Interviewer: The target is the divalent-cation tolerance protein CutA: MIDTDDPIRLIYSTFATIEDAERCGSALVTQKLAACVNILPRMISIYEWNAALSHEEEVVMIVKTRQAVLERALTALQDLHPYDTPALIVLDTVSVNPAYADWLRAQTRAS

The starting minibinder is: SRSEEVVRGYLRAHMADPADAERTYERLRRYARNGRPEAISDALKKFFRRYVGSVEGHEEKIFELFANLLQAAREEAQ

Modelled complex:
């Protein structure tokens, strides 16, 4: 059964530290706003700050959730995120294997 | 230290839960310790928008807190 009305969504976000990412990810999973989060502990971020080019190690978090929960997940993540202007980039999914999608939806249903 | 007290005092004056104020202080200190001034700046802006009401009009206070966080981190490293 394909549920085209409630597709799987990913949220891409970044953090200064693993501790921040773990705190936010744990809260999302505990609140059933994400089925899981994946934390990539080392990424190189290149950007301008104070008119200089910065090279910083940062942390990536990928949140696995579904459309019906997405707005609440984004609101919670904005709230929890230590930054005023965090990256909260939503990615669509072309397809997800059915067993995984079923598991994900089950993890994000309110009890 | 005096730098620590300036920052902690300001956070506690605006955050109802002392535990949340302390966790926020520790996060800001980690950013300073790790040489992440951009993270300090953005986290301070979030604090002002949420607990003080705005970033606009508070730039001097934000800079003062920023400078005290850096000073506290320098004192710790000695």
């Amino acid at each position: 059964m394909i549920d085209t009305d409630d597709p799987i969504r990913l949220i891409y976000s970044t953090f200064a530290t693993i501790e921040d990412a773990e705190r936010c990810g744990s809260a999302l999973v505990t609140q059933k706003l994400a089925a899981c989060v994946n934390i990539l502990p080392r990424m190189i971020s290149i950007y301008e700050w104070n008119a200089a080019l910065s090279h910083e190690e940062e942390v990536v978090m990928i949140v696995k959730t579904r459309q019906a929960v997405l707005e609440r997940a984004l609101t919670a993540l904005q709230d929890l995120h230590p930054y005023d202007t965090p990256a909260l980039i939503v990615l669509d999914t072309v397809s997800v294997n059915p067993a995984y999608a079923d598991w994900l939806r089950a993890q994000t249903r309110a009890s | 230290s005096r730098s620590e007290e300036v920052v902690r005092g300001y956070l506690r004056a605006h955050m109802a839960d002392p535990a949340d104020a302390e966790r926020t202080y520790e996060r800001l200190r980690r950013y300073a310790r790790n040489g992440r001034p951009e993270a300090i700046s953005d986290a301070l802006k979030k604090f002002f928008r949420r607990y003080v009401g705005s970033v606009e009009g508070h730039e001097e206070k934000i800079f003062e807190l920023f400078a005290n966080l850096l000073q506290a981190a320098r004192e710790e490293a000695q």

Designer: Nothing here comes from an assay; every structure and every effect on binding is a computed prediction.

Interviewer: The binder's Tyr31, in helix 2, rests against the target's Ala16 and Thr17 and hydrogen-bonds to its Asp20. Does Tyr31His weaken or strengthen binding?

Designer: It weakens predicted binding, so the starting sequence remains our working design. The mutant can't be placed reliably on the target. My inference is that the shorter histidine struggles to reach Asp20 while also covering its neighbours.

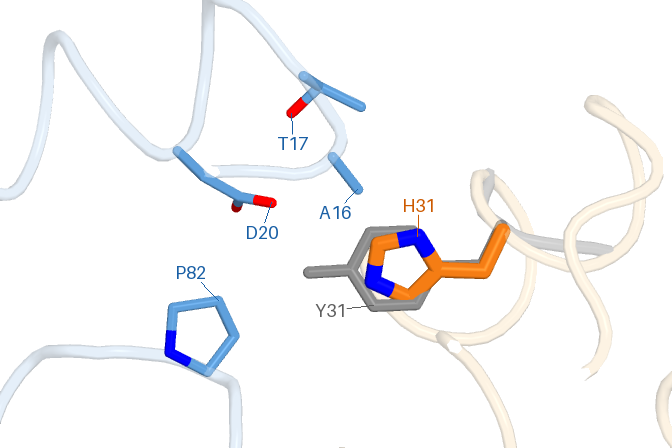
Tyr31His is laid onto the earlier pose, with the old side chain gray, the new one orange and the target's Ala16, Thr17, Asp20 and Pro82 blue. Here and below, any dashes link polar atoms that lie close in one sampled model; the text goes by what most predictions agree on, which may be fewer bonds.

Interviewer: Lys46, in the binder's helix 3, hydrogen-bonds to the target backbone at Gln78, Asp79 and His81, and lies against Tyr83 and Asp84. Might Lys46His be expected to bind more poorly?

Designer: Yes, poorer binding is expected, and lysine stays. No dependable bound arrangement emerges. Lysine's charged tip can donate hydrogen bonds to several backbone carbonyls at once, which the shorter, mostly neutral histidine probably can't reproduce.

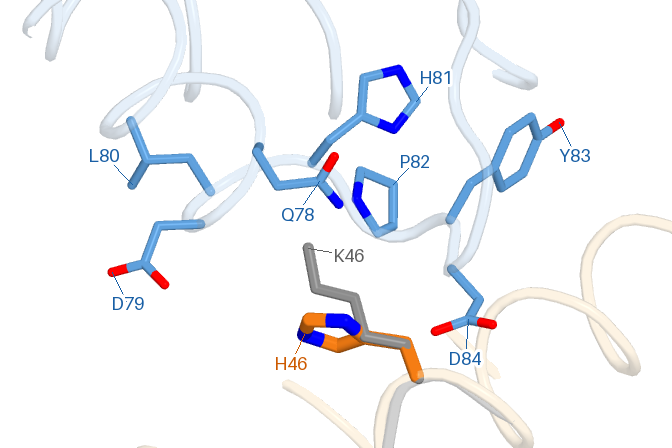
Lys46His is overlaid on the earlier pose beside target residues Gln78 through Asp84.

Interviewer: His14, in the binder's helix 1, has no lasting contact with the target. After His14Asn, does the binder bind more or less avidly?

Designer: Apparently neither; predicted binding looks unchanged, and we keep histidine. Asparagine doesn't engage the target either, so the position probably has little say in recognition.

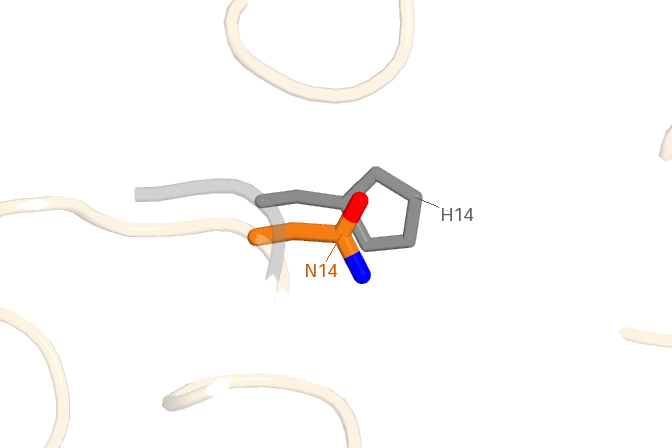
His14Asn is shown with no target residue near enough to draw.

Interviewer: Back to the binder's Lys46 and its hydrogen bonds to the target backbone. In your view, is Lys46Val a gain or a loss for binding?

Designer: Seemingly a loss, by the prediction, so it isn't carried forward. The complex is too uncertain to read contacts from. Valine has neither lysine's reach nor a side-chain hydrogen-bond donor, and its branching suits helices less well; any of these could contribute.

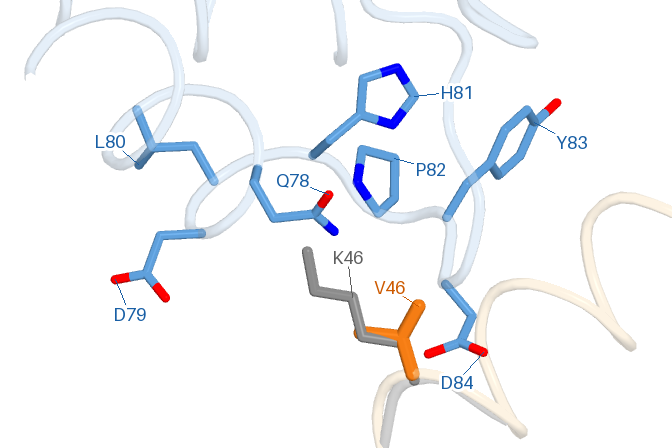
Lys46Val is laid onto the earlier pose alongside the target's Gln78 through Asp84.

Interviewer: The binder's Glu38, early in helix 3, hydrogen-bonds to the target's Tyr47, leans on that ring and Trp49, and sits near the like charge of its Glu56. How does Glu38Trp stack up against the working design?

Designer: Far ahead of it on predicted binding, and it becomes the working design. Tryptophan gives up the hydrogen bond but nestles against the target's Tyr47, Trp49 and now Tyr83. Elsewhere, the binder's Ser41 comes to touch Trp49, while its Arg36 stops resting on the target's Ala16 and Glu56. A broad ring probably suits this aromatic patch better than a carboxylate, which is costly to take out of water. Removing the repulsion from Glu56 may help too.

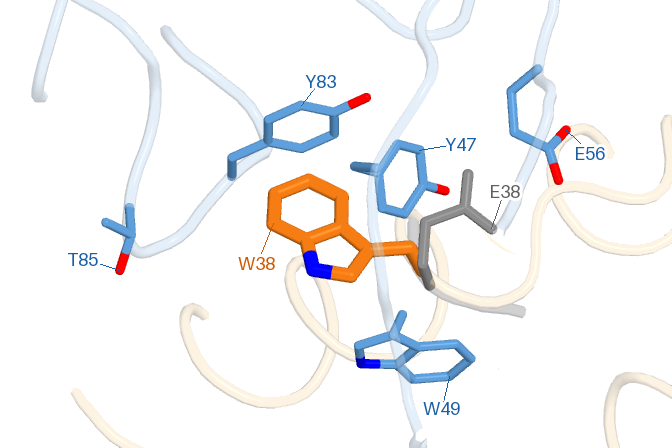
Glu38Trp is shown with the target's Tyr47, Trp49, Glu56, Tyr83 and Thr85.

Interviewer: Farther along helix 3, the binder's Arg50 makes a salt bridge with the target's Asp79 and hydrogen-bonds to its backbone. Can Arg50Glu out-bind the working design?

Designer: No, it is predicted to fall short, so arginine stays. Both interactions disappear, and glutamate puts a negative charge near Asp79. Trading attraction for repulsion is the likely cost.

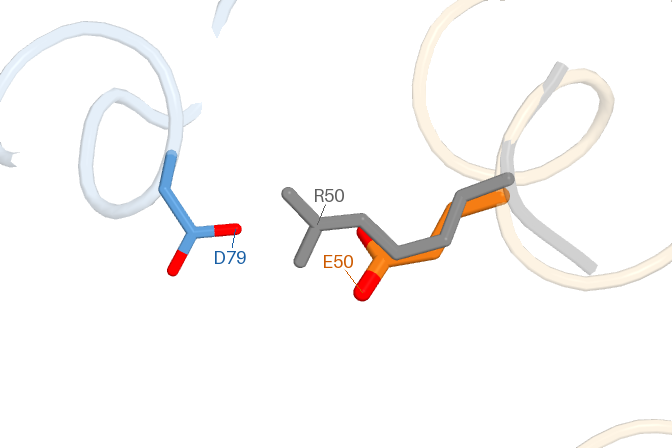
Arg50Glu appears next to the target's Asp79.

Interviewer: Ala43, also in the binder's helix 3, only grazes the target's Pro82. Does Ala43Trp weaken or strengthen binding?

Designer: It weakens predicted binding greatly, and we retain alanine. There is no trustworthy placement to inspect, but I suspect tryptophan simply doesn't fit. A small residue with little contact may be what lets a helix sit close to its target.

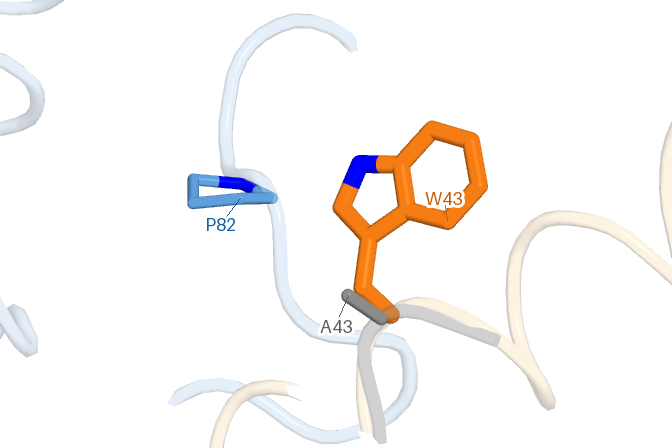
Ala43Trp is superimposed on the earlier pose near the target's Pro82.

Interviewer: The binder's Trp38 now lies against the target's Tyr47, Trp49 and Tyr83. Might Trp38Tyr be expected to bind more poorly?

Designer: No; predicted binding is similar, and the working design keeps tryptophan. Tyrosine touches the same residues, which suggests that either ring can cover the patch.

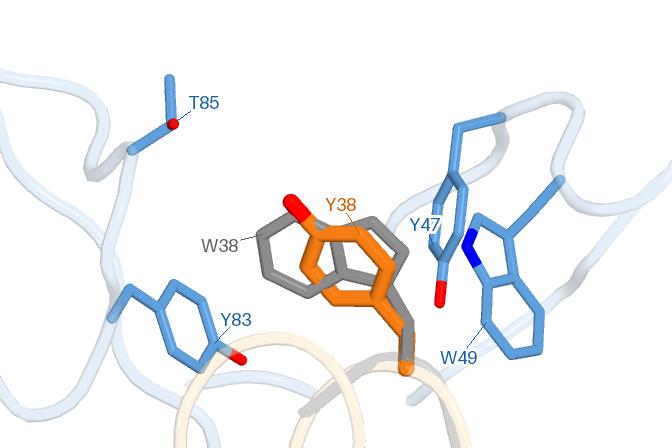
Trp38Tyr is drawn among the target's Tyr47, Trp49, Tyr83 and Thr85.

Interviewer: Arg36, in the binder's loop before helix 3, hydrogen-bonds to the backbone of the target's Glu57. After Arg36Asp, does the binder bind more or less avidly?

Designer: Far less avidly, the prediction suggests, so arginine remains. The mutant finds no convincing position on the target. Aspartate's short side chain can't donate that hydrogen bond, and it would bring negative charge toward the target's Glu56, Glu57 and Glu58, which presumably repel it.

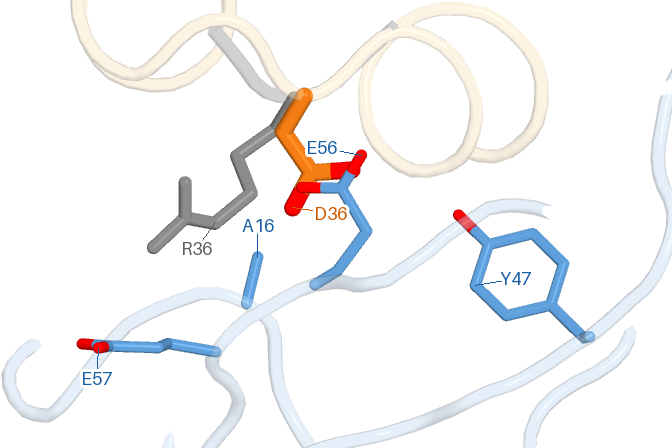
Arg36Asp is laid onto the earlier pose with the target's Ala16, Tyr47, Glu56 and Glu57.

Interviewer: The binder's Ala39, in helix 3, sits against the target's Tyr83. Would you call Ala39Val a gain or a loss?

Designer: Seemingly a loss in computed binding, so we keep alanine. Valine touches the target's Ala16 as well as Tyr83. The binder's Arg30 gains a salt bridge to the target's Glu19, while the binder's Tyr31 loses touch with the target's Thr17. Those contacts don't clearly explain the loss; the branched side chain may nudge the fit or strain the helix.

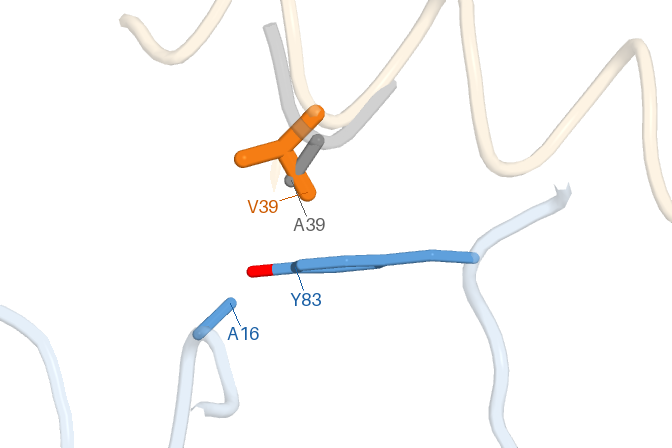
Ala39Val is shown with the target's Ala16 and Tyr83.

Interviewer: Lys46Arg keeps the positive charge where the binder meets the target backbone at Gln78, Asp79 and His81. How does it stack up against the working design?

Designer: Behind it on predicted binding, so lysine stays again. Arginine hydrogen-bonds to the same backbone stretch and lies against the target's Pro82, Tyr83 and Asp84, so the contacts offer no obvious cause. With histidine and valine also behind, I infer that this site favors lysine's particular combination of reach and a compact charged tip.

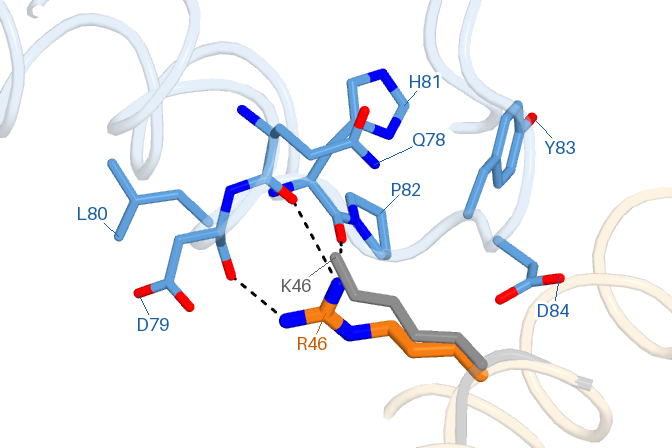
Lys46Arg appears beside target residues Gln78 through Asp84.

Interviewer: Arg49, in the binder's helix 3, forms a salt bridge with the target's Asp84. Can Arg49Gly out-bind the working design?

Designer: No, it is predicted to fall far short and is set aside. How it would sit on the target is unclear. Glycine removes the charged side chain and tends to loosen helices, so the damage may extend to neighbouring contacts. This mutant can't separate the two effects.

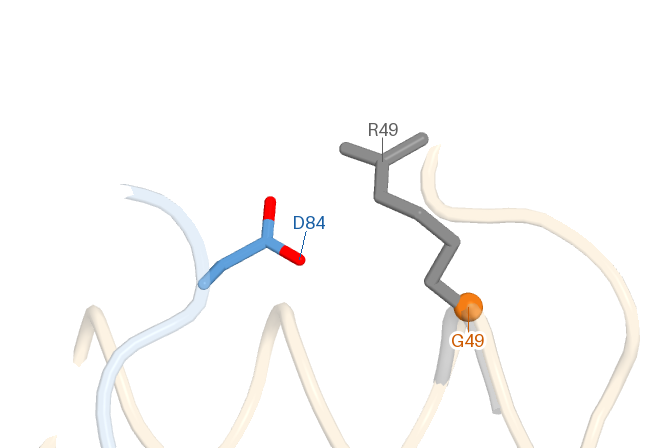
Arg49Gly is overlaid on the earlier pose by the target's Asp84.

Interviewer: The binder's Asp42, in helix 3, touches the target's Tyr83 and Asp84, close to the latter's negative charge. It hydrogen-bonds to the target backbone at Asp84 and Thr85, and its own backbone also bonds to that of Asp84. Does Asp42Gln weaken or strengthen binding?

Designer: It strengthens predicted binding and joins Trp38 in the working design. Glutamine keeps the hydrogen bonds and the Tyr83 contact, though it no longer presses against Asp84. The likely benefit is that a neutral amide preserves the bonding without the repulsion. The binder's Arg30 also pairs with the target's Glu19, but that bridge appears with Ala39Val too, so it doesn't guarantee a gain.

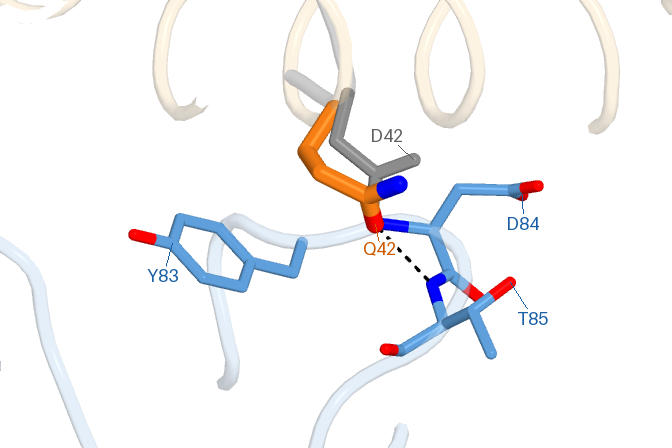
Asp42Gln is drawn with the target's Tyr83, Asp84 and Thr85.

Interviewer: With Gln42 in place, the binder's Trp38 still rests on the target's Tyr47, Trp49 and Tyr83. Might Trp38Tyr be expected to bind more poorly in this setting?

Designer: No; it is expected to bind better, and tyrosine enters the working design. Its partners are unchanged, so contacts alone don't account for the gain. The same mutation only ties when the binder has Asp42, which suggests that residue 42, a helical turn away, influences which ring fits best.

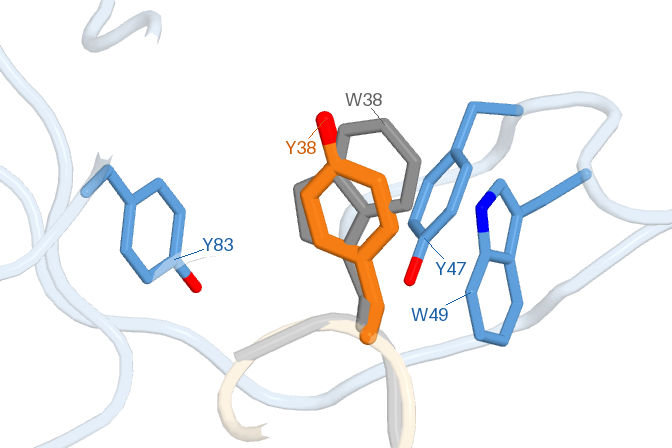
Trp38Tyr is shown against the target's Tyr47, Trp49 and Tyr83.

Interviewer: Ser41, in the binder's helix 3, touches the target's Trp49. After Ser41Tyr, does the binder bind more or less avidly?

Designer: Apparently neither; modelled binding looks about the same, and serine stays. Tyrosine also meets Trp49 but picks up no other partner, so much of its extra bulk may face solvent.

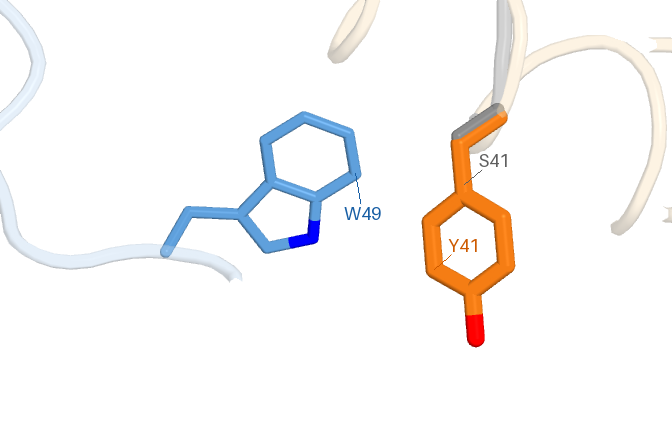
Ser41Tyr appears beside the target's Trp49.

Interviewer: The binder's Arg27, in helix 2, makes a salt bridge with the target's Asp20, rests on its Pro82 and lies near the like charge of its Arg23. Is Arg27Thr a gain or a loss?

Designer: Seemingly neither; the prediction is a wash, so we keep arginine. Threonine makes no persistent contact with the target. Perhaps losing the favorable contacts is offset by relief from Arg23's repulsion, or perhaps they contribute little to begin with.

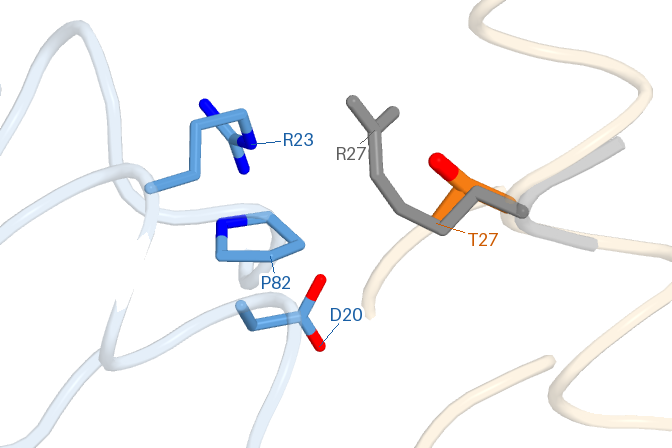
Arg27Thr is drawn with the target's Asp20, Arg23 and Pro82.

Interviewer: Phe66, in the binder's helix 4, has no consistent target contact. How does Phe66Leu stack up against the working design?

Designer: Roughly level on predicted binding, and phenylalanine stays. Leucine doesn't engage the target either. The binder's Lys46 loses its packing against the target's His81, apparently at little cost.

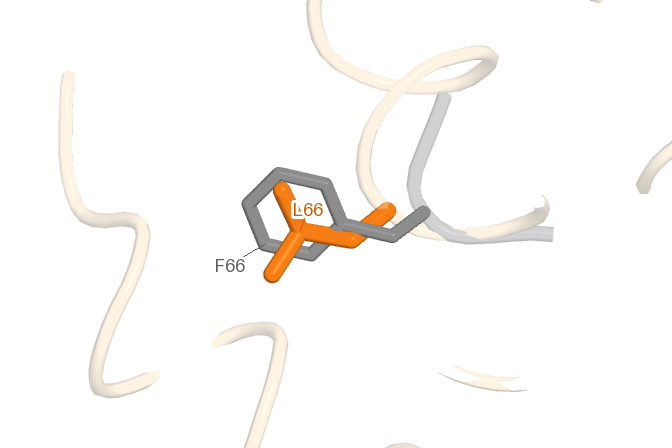
Phe66Leu is shown with no target residue within drawing distance.

Interviewer: Which design comes out best overall?

Designer: The one carrying Glu38Tyr/Asp42Gln. It is predicted to bind far better than the start, and its interface is modelled with confidence. Its sequence is: SRSEEVVRGYLRAHMADPADAERTYERLRRYARNGRPYAISQALKKFFRRYVGSVEGHEEKIFELFANLLQAAREEAQ

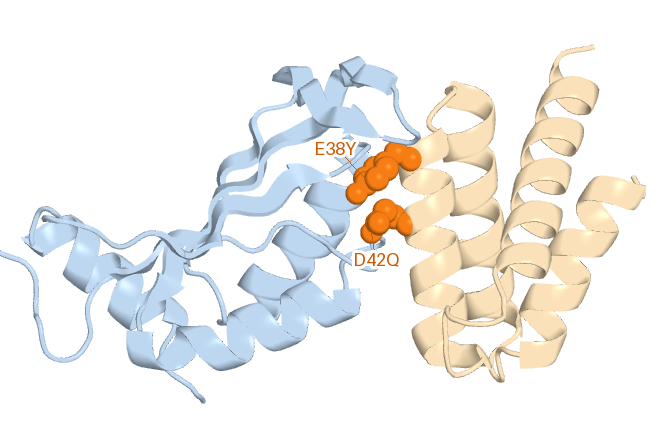
The whole final complex shows the target in pale blue and the binder in pale orange, with the Glu38Tyr/Asp42Gln side chains as orange spheres.

Interviewer: So what does this target want from a binder?

Designer: The predictions favor an interface carried mainly by the binder's helix 3. Position 38 wants an aromatic ring against the target's Tyr47, Trp49 and Tyr83, preferably tyrosine once position 42 is glutamine. That neutral glutamine suits the target backbone at Asp84 and Thr85. At 46, lysine does better than histidine, valine or even arginine.

They also favor keeping the binder's arginines at 36, 49 and 50, facing the target's Glu57 region, Asp84 and Asp79 respectively, along with the binder's Tyr31, which combines packing with a hydrogen bond. Binder positions 39 and 43 seem best left small, while 14, 27, 41 and 66 each tolerate the one substitution tried.

What the predictions discourage in the binder is negative charge facing the target's acidic residues, extra bulk at those two alanines, and glycine in place of Arg49.